# Nanobody mutations against a Sutterella GIY-YIG nuclease family protein

The target is a GIY-YIG nuclease family protein from Sutterella.

Target sequence: MKLGSLTFKDNYGKTYPFGVYSKNTRFKAVVAIYAFLTTDNHVLYIGQTTDLSTRFNDHHKWNEASRLGFEKIAVCTQVTLLMLDVVERRLIEHYRPRCNELLRP

Starting nanobody binder, numbered sequentially: QVQLQESGGGLVQAGGSLRLSCAASRSTLRLVSMNWYRQPPGMQRELVATIIPTGLTDYADSVKGRFTISRDRARNTVYLQMNSLKPEDTGVYYCNARYARPSDGREFDYWGQGTQVTVSS

The predicted pose of the binder on its target:
Amino acid sequence: MKLGSLTFKDNYGKTYPFGVYSKNTRFKAVVAIYAFLTTDNHVLYIGQTTDLSTRFNDHHKWNEASRLGFEKIAVCTQVTLLMLDVVERRLIEHYRPRCNELLRP
Amino acid sequence: QVQLQESGGGLVQAGGSLRLSCAASRSTLRLVSMNWYRQPPGMQRELVATIIPTGLTDYADSVKGRFTISRDRARNTVYLQMNSLKPEDTGVYYCNARYARPSDGREFDYWGQGTQVTVSS
Repeated sequence: MKLGSLTFKDNYGKTYPFGVYSKNTRFKAVVAIYAFLTTDNHVLYIGQTTDLSTRFNDHHKWNEASRLGFEKIAVCTQVTLLMLDVVERRLIEHYRPRCNELLRP
Repeated sequence: QVQLQESGGGLVQAGGSLRLSCAASRSTLRLVSMNWYRQPPGMQRELVATIIPTGLTDYADSVKGRFTISRDRARNTVYLQMNSLKPEDTGVYYCNARYARPSDGREFDYWGQGTQVTVSS
């Protein structure tokens, strides 16, 4: 169920449109950047996927984020395959989500 | 662990063509994407082309219309066909494959050793 919209931003002046959905929403198979949010829109985790419809099946940060108050999923579909890594990194850099403590080398 | 082996690099005149290959070892992990990066002399590594299992592709603007990424699923091999090569395409080309562990979706990146492409004027 769509709950609303948010605008995310990075440290380089670019903004990104996100749709906000309830935690149990079933998504289509799309390329996306996503975020785990608390009810008051605090960003707990930021990730990317090439297939959003299956991404949350057994997600490695689901339980951790849930213990911290994760109740909503934000999704940006206005990204291309080439943009995924850069956008994910820039948003993690800006929001410093607690569940993204260690970045891959 | 996935092992990646690039081949096909070399010296070519401007306007020429090269085809890079990258063979991946078999794995129980789920393939997320296969990618070509390049590192020009003295510069950072940059993503050039990507392909996902559905066949969807994407390219850096600097190579669109000249480079084509493709995949042979039977051979676990990805290719980069590079046409109309320019001196600015010179660099070390790296194959990258991203996989996910089926049990929890954690992703892992694997890299080849790189293959040199030199385009002379």

Nothing here rests on binding measurements; every structure and effect is predicted.

## The binder's CDR2 and CDR3

Will the target be bound less tightly after mutating Y to L at position 59 and E to W at 107?

Prediction: No, about as tightly as by the starting design. Position 59 in CDR2 only grazes target L82 either way. In CDR3, W107 packs against target Q48 and T49, where glutamate had no steady partner. However, binder Y37 and R98 lose their hydrogen bonds to target D85 and Q48 respectively, perhaps cancelling the gain. The starting design stays.

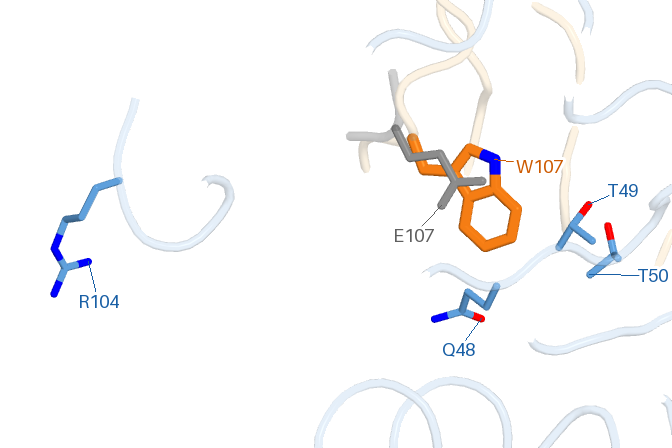
E to W at 107 near target Q48, T49, T50 and R104, with the old side chain gray, the new one orange and target residues blue. Each close-up shows one of several predicted models, with close polar atoms joined by dashes; a bond that most other predictions lack is treated as absent in the text.

Does mutating Y to F at position 59 and D to T at 104 damage the interface?

Prediction: Yes, binding likely suffers greatly, and both mutations are dropped. No reliable complex emerges. Binder Y59 only brushed target L82, whereas D104 packed on target H60 and shared a backbone hydrogen bond with it. Threonine's branched side chain may distort CDR3, but neither mutation is tested alone.

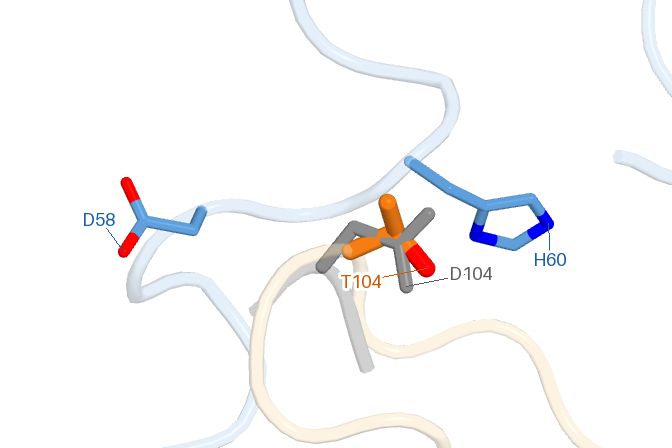
D to T at 104, with target D58 and H60.

What does mutating R to I at position 106 and D to E at 109 do to binding?

Prediction: It weakens binding greatly, so the starting design stays. The binder cannot be placed with confidence. Its R106 lay against target H60, while D109 had no lasting contact. Isoleucine may substitute poorly for a long, flexible, polar side chain, though either CDR3 mutation could be responsible.

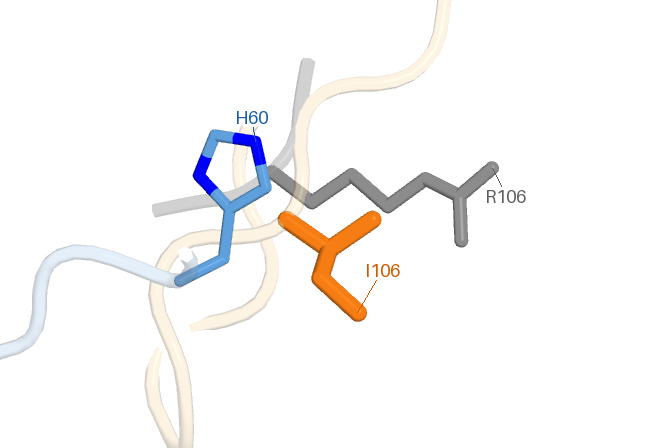
R to I at 106, with target H60.

Will the target be bound less tightly after mutating L to A at position 56 and S to D at 103?

Prediction: Yes, far less tightly, and neither is kept. The binding arrangement becomes uncertain. Alanine removes most of a CDR2 side chain that packed on target L81, while aspartate adds negative charge where binder S103 skimmed the acidic target D58. Either could hurt.

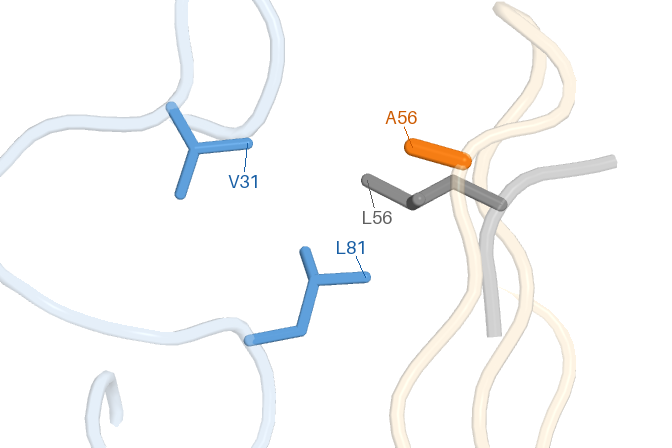
L to A at 56, with target V31 and L81.

## Around target residues 50 to 60

Does mutating G to N at position 105 damage the interface?

Prediction: No, it likely benefits binding, and this variant becomes the best design so far. The CDR3 glycine scarcely reached target R55 and D58. Asparagine hydrogen-bonds to the backbone of target T54 and N57, and its own backbone bonds to target R55. An amide can both donate and accept hydrogen bonds, which probably suits this loop's exposed backbone.

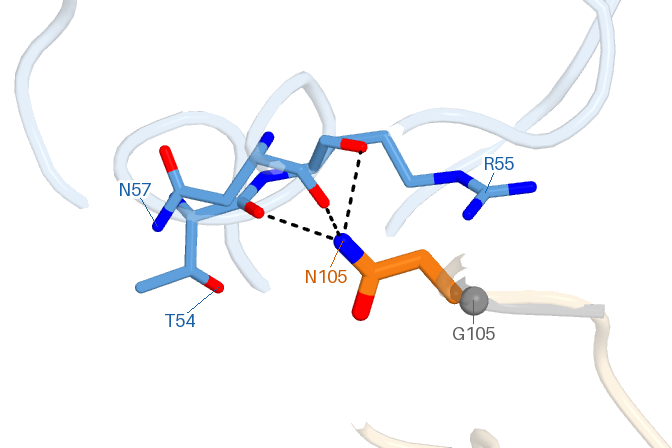
G to N at 105, with target T54, R55 and N57.

What does mutating V to I at position 32 do to binding?

Prediction: It weakens binding, so V32 stays. This CDR1 valine packs against target T50, but isoleucine makes only glancing contact despite its extra carbon. The larger side chain may fit poorly, and a new salt bridge between binder E107 and target R55 does not compensate.

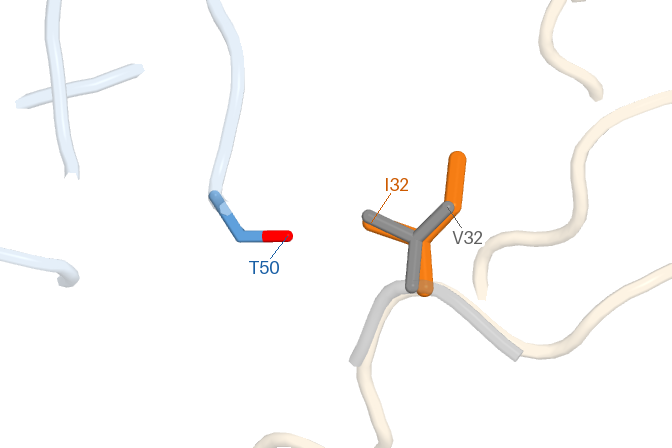
V to I at 32, with target T50.

Will the target be bound less tightly after mutating R to S at position 106?

Prediction: Yes, less tightly, and R106 is retained. Both residues pack on target H60, so the contacts alone do not explain the loss. Serine may simply offer too little surface or reach.

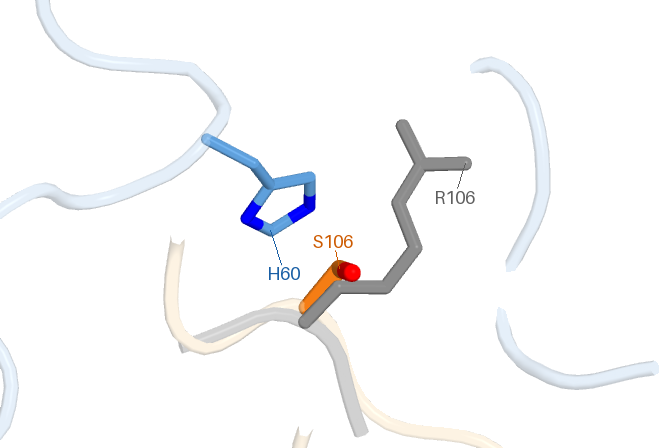
R to S at 106, with target H60.

Does mutating L to R at position 56 and D to N at 104 damage the interface?

Prediction: No, binding likely holds, and the best design so far is unchanged. Binder R56 still packs on target L81, plausibly using its hydrocarbon stem as leucine's stand-in. Binder N104 preserves both the packing and the backbone hydrogen bond with target H60, neither of which requires a charge.

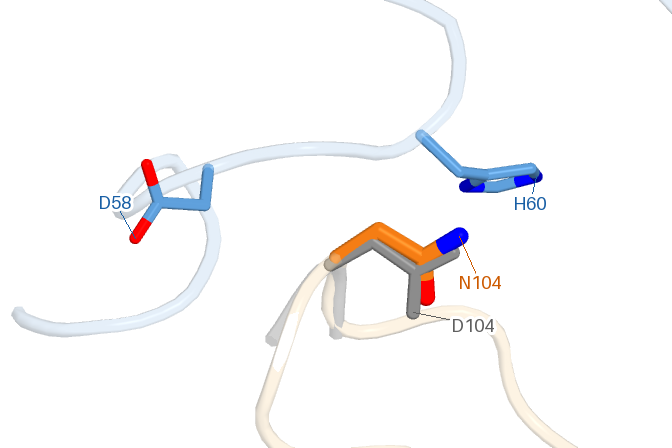
D to N at 104, with target D58 and H60.

What does mutating T to S at position 54 and D to P at 104 do to binding?

Prediction: It strengthens binding, and both mutations carry forward. Position 54 in CDR2 has no steady contact before or after. Proline still packs on target H60 but, lacking a backbone NH, gives up the hydrogen bond. Meanwhile, binder N105 gains a hydrogen bond to target R55 and backbone-to-backbone bonds with target D58 and H60. Proline may hold CDR3 in a shape that favors these, though this variant cannot separate the two mutations.

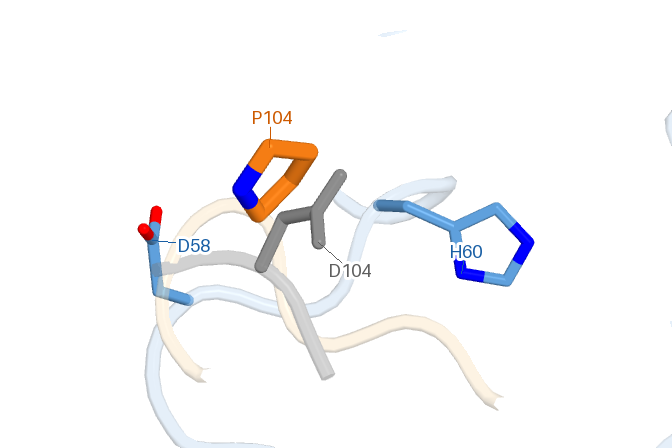
D to P at 104, with target D58 and H60.

## The target's L81 patch and the loop near H60

Will the target be bound less tightly after mutating T to S at position 50 and D to Y at 58?

Prediction: Yes, far less tightly, and both are discarded. No dependable complex forms in the model. In CDR2, binder T50 packed on target L81. Binder D58 hydrogen-bonded to target T80 and the backbone of L81 and L82, while packing against both leucines. Bulky tyrosine probably cannot reproduce that compact network, and serine also removes a methyl group.

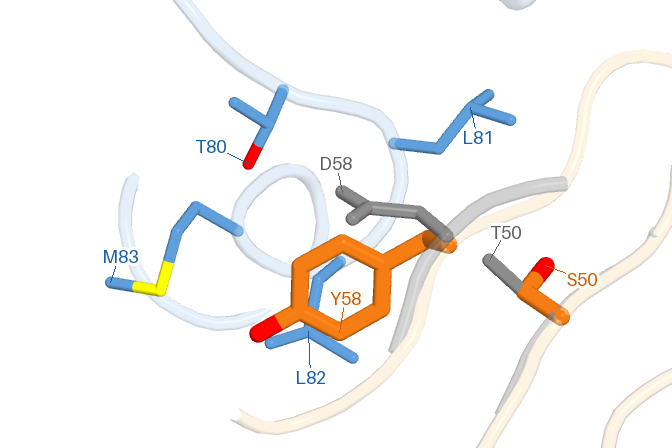
D to Y at 58 and T to S at 50, overlaid on the earlier design's pose, with target T80, L81, L82 and M83.

Does mutating R to H at position 30 damage the interface?

Prediction: Yes, binding likely suffers badly, so R30 stays. The binder's placement becomes uncertain, although this CDR1 arginine only grazed target T54. So slight a contact does not explain the result; loop shape or charge may matter.

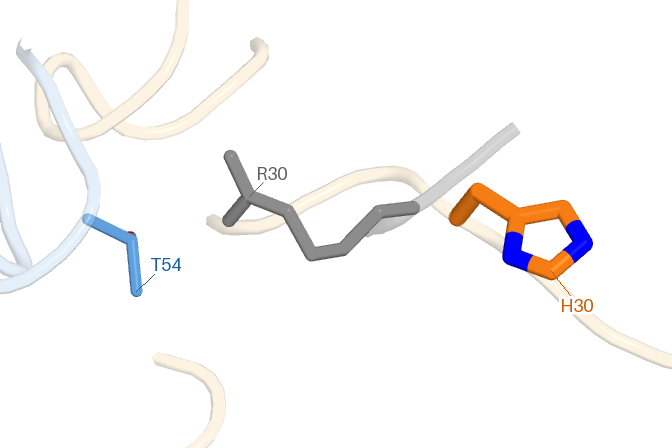
R to H at 30, overlaid on the earlier design's pose, with target T54.

What does mutating N to F at position 105 and E to V at 107 do to binding?

Prediction: It weakens binding sharply, and neither is kept. Phenylalanine rests against target R55 and H60 but loses all of asparagine's hydrogen bonds, and valine loses glutamate's salt bridge to target R55. Binder Y37 and R98 also lose hydrogen bonds, and P104 comes off target H60, although binder T50 gains packing on target L82. Nonpolar contact appears a poor replacement for this polar network.

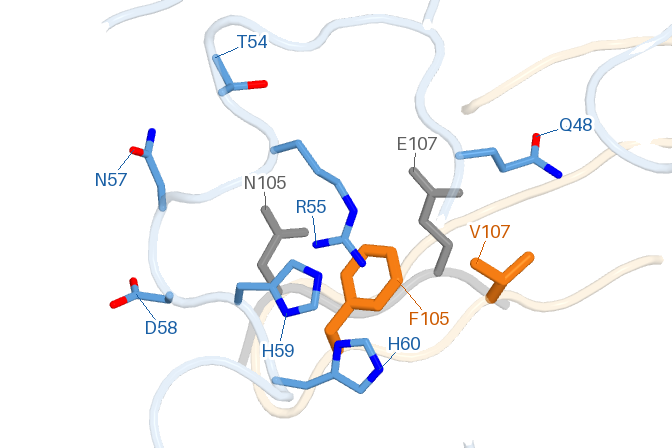
N to F at 105 and E to V at 107, with target Q48, T54, R55, N57, D58, H59 and H60.

Will the target be bound less tightly after mutating P to N at position 104?

Prediction: Yes, less tightly, so proline stays. Asparagine keeps the packing on target H60 and restores the backbone hydrogen bond. However, binder N105 loses two hydrogen bonds to target R55 and its backbone bond to target D58. This single mutation supports the idea that proline helps by positioning its neighbor.

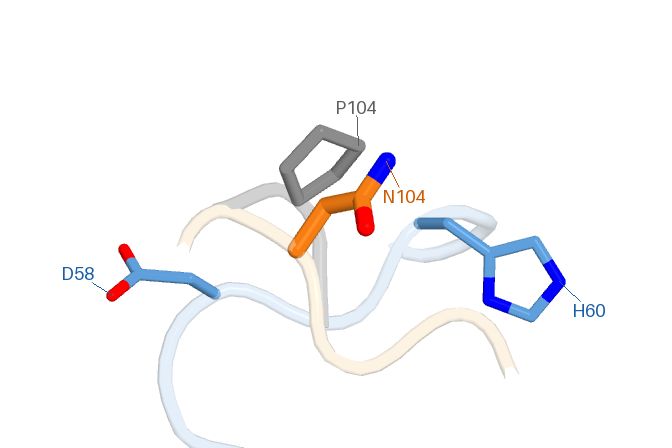
P to N at 104, with target D58 and H60.

## Around target T50 and D58

Does mutating S to M at position 33 and P to R at 102 damage the interface?

Prediction: No, it likely benefits binding, and the pair joins the best design so far. The CDR1 serine had no stable contact, whereas the longer methionine packs on target T50. Position 102 in CDR3 only skims target N57 and D58 either way. The added packing is a plausible cause, but arginine's charge near target D58 could also contribute.

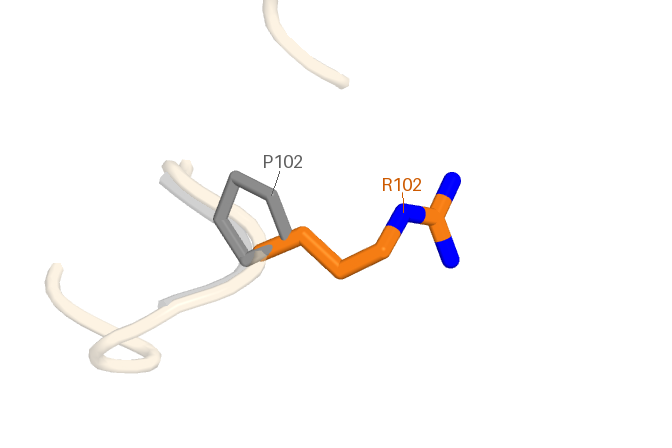
P to R at 102, with no target residue close enough to be drawn.

What does mutating I to E at position 52 and E to D at 107 do to binding?

Prediction: It weakens binding greatly, and both are dropped. No convincing bound arrangement remains. Binder I52 packed against target T50 and L81, a largely nonpolar setting where a carboxylate would probably be costly. Binder E107 only brushed target Q48 and R55, though its shortening cannot be ruled out as a cause.

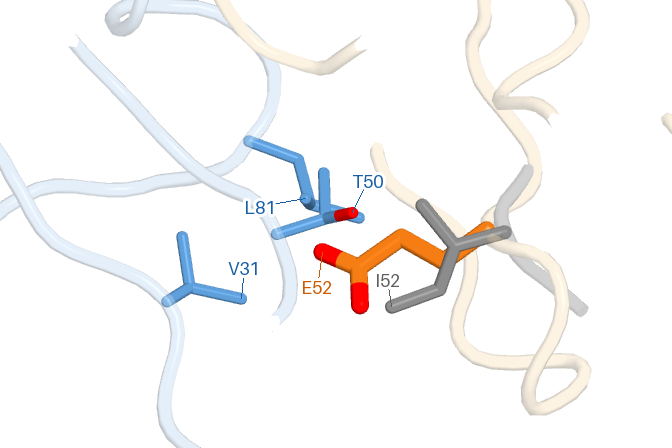
I to E at 52, overlaid on the earlier design's pose, with target V31, T50 and L81.

Will the target be bound less tightly after mutating S to Y at position 103 and N to T at 105?

Prediction: Yes, far less tightly, so neither carries forward. The complex can no longer be modelled confidently. Binder S103 hydrogen-bonded to target D58, and N105 to target T54, R55, N57, D58 and H60. Threonine lacks the amide and reach of asparagine, and tyrosine may crowd the loop.

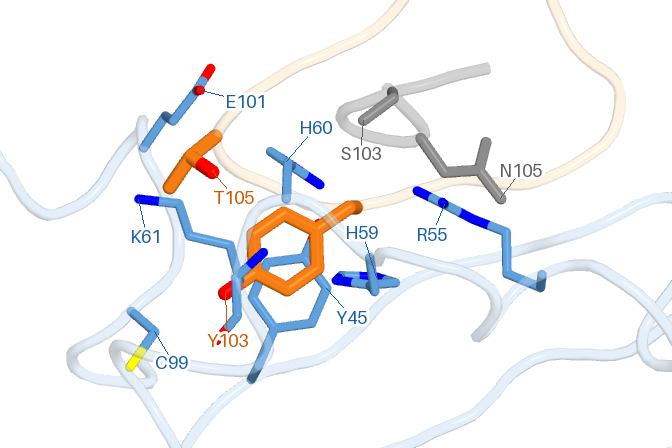
N to T at 105 and S to Y at 103, overlaid on the earlier design's pose, with target Y45, R55, H59, H60, K61, C99 and E101.

Does mutating S to H at position 103 and R to Q at 106 damage the interface?

Prediction: No, binding likely holds, and the best design so far stands. Histidine takes over serine's hydrogen bond to target D58. Glutamine keeps the packing on target H60 but loses arginine's salt bridge to target E101, suggesting that this bridge is dispensable, at least alongside H103.

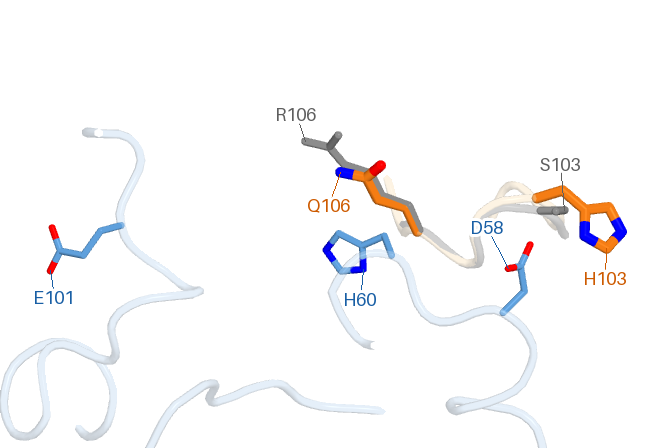
R to Q at 106 and S to H at 103, with target D58, H60 and E101.

What does mutating Y to F at position 59 and S to D at 103 do to binding?

Prediction: It weakens binding, and both are set aside. Position 59 still only grazes target L82. Aspartate at 103 replaces a hydrogen bond to target D58 with a nearby like charge. Repulsion is the likelier cause, although both variants containing F59 also fare poorly.

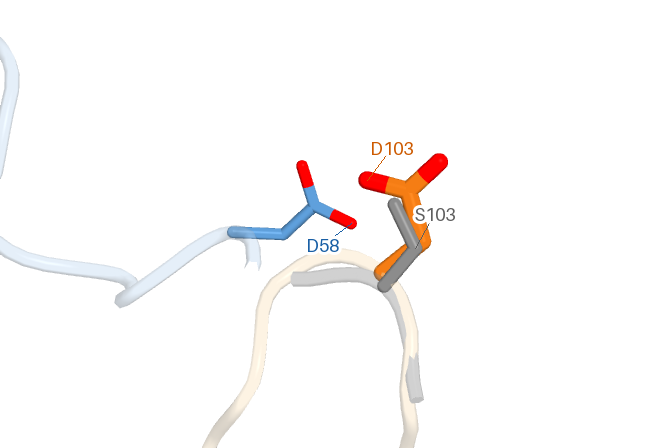
S to D at 103, with target D58.

## The whole interface

The best design overall carries S to M at position 33, T to S at 54, P to R at 102, D to P at 104 and G to N at 105. Its interface is modelled with confidence, and it is predicted to bind far better than the starting design.

Final sequence: QVQLQESGGGLVQAGGSLRLSCAASRSTLRLVMMNWYRQPPGMQRELVATIIPSGLTDYADSVKGRFTISRDRARNTVYLQMNSLKPEDTGVYYCNARYARRSPNREFDYWGQGTQVTVSS

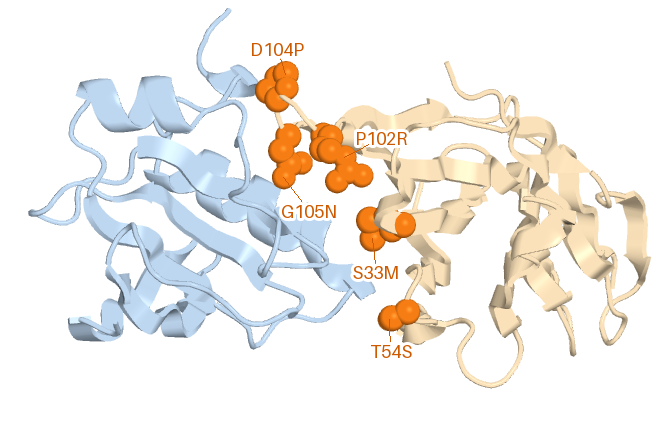
The final complex, with the target pale blue, the binder pale orange and side chains that differ from the start as orange spheres.

Around target T50, L81 and L82, the predictions favor close packing from binder V32, M33, L47, T50, I52 and L56. Position 56 appears to accept another long side chain, while 32 prefers valine to isoleucine. Binder D58 supplies a compact acid for target T80 and the adjoining backbone, and R98 a long base for target Q48 and D85.

Along the target loop from T54 to H60, the predictions favor polar contacts and a well-set CDR3: a hydrogen-bond donor at binder position 103, proline at 104, asparagine at 105 and a long polar side chain at 106.

They disfavor histidine at binder position 30 and serine at 106. With less certainty, because these mutations come in pairs, they also disfavor an acid at 52 or 103, alanine at 56, a bulky ring at 58, and phenylalanine or threonine in place of N105.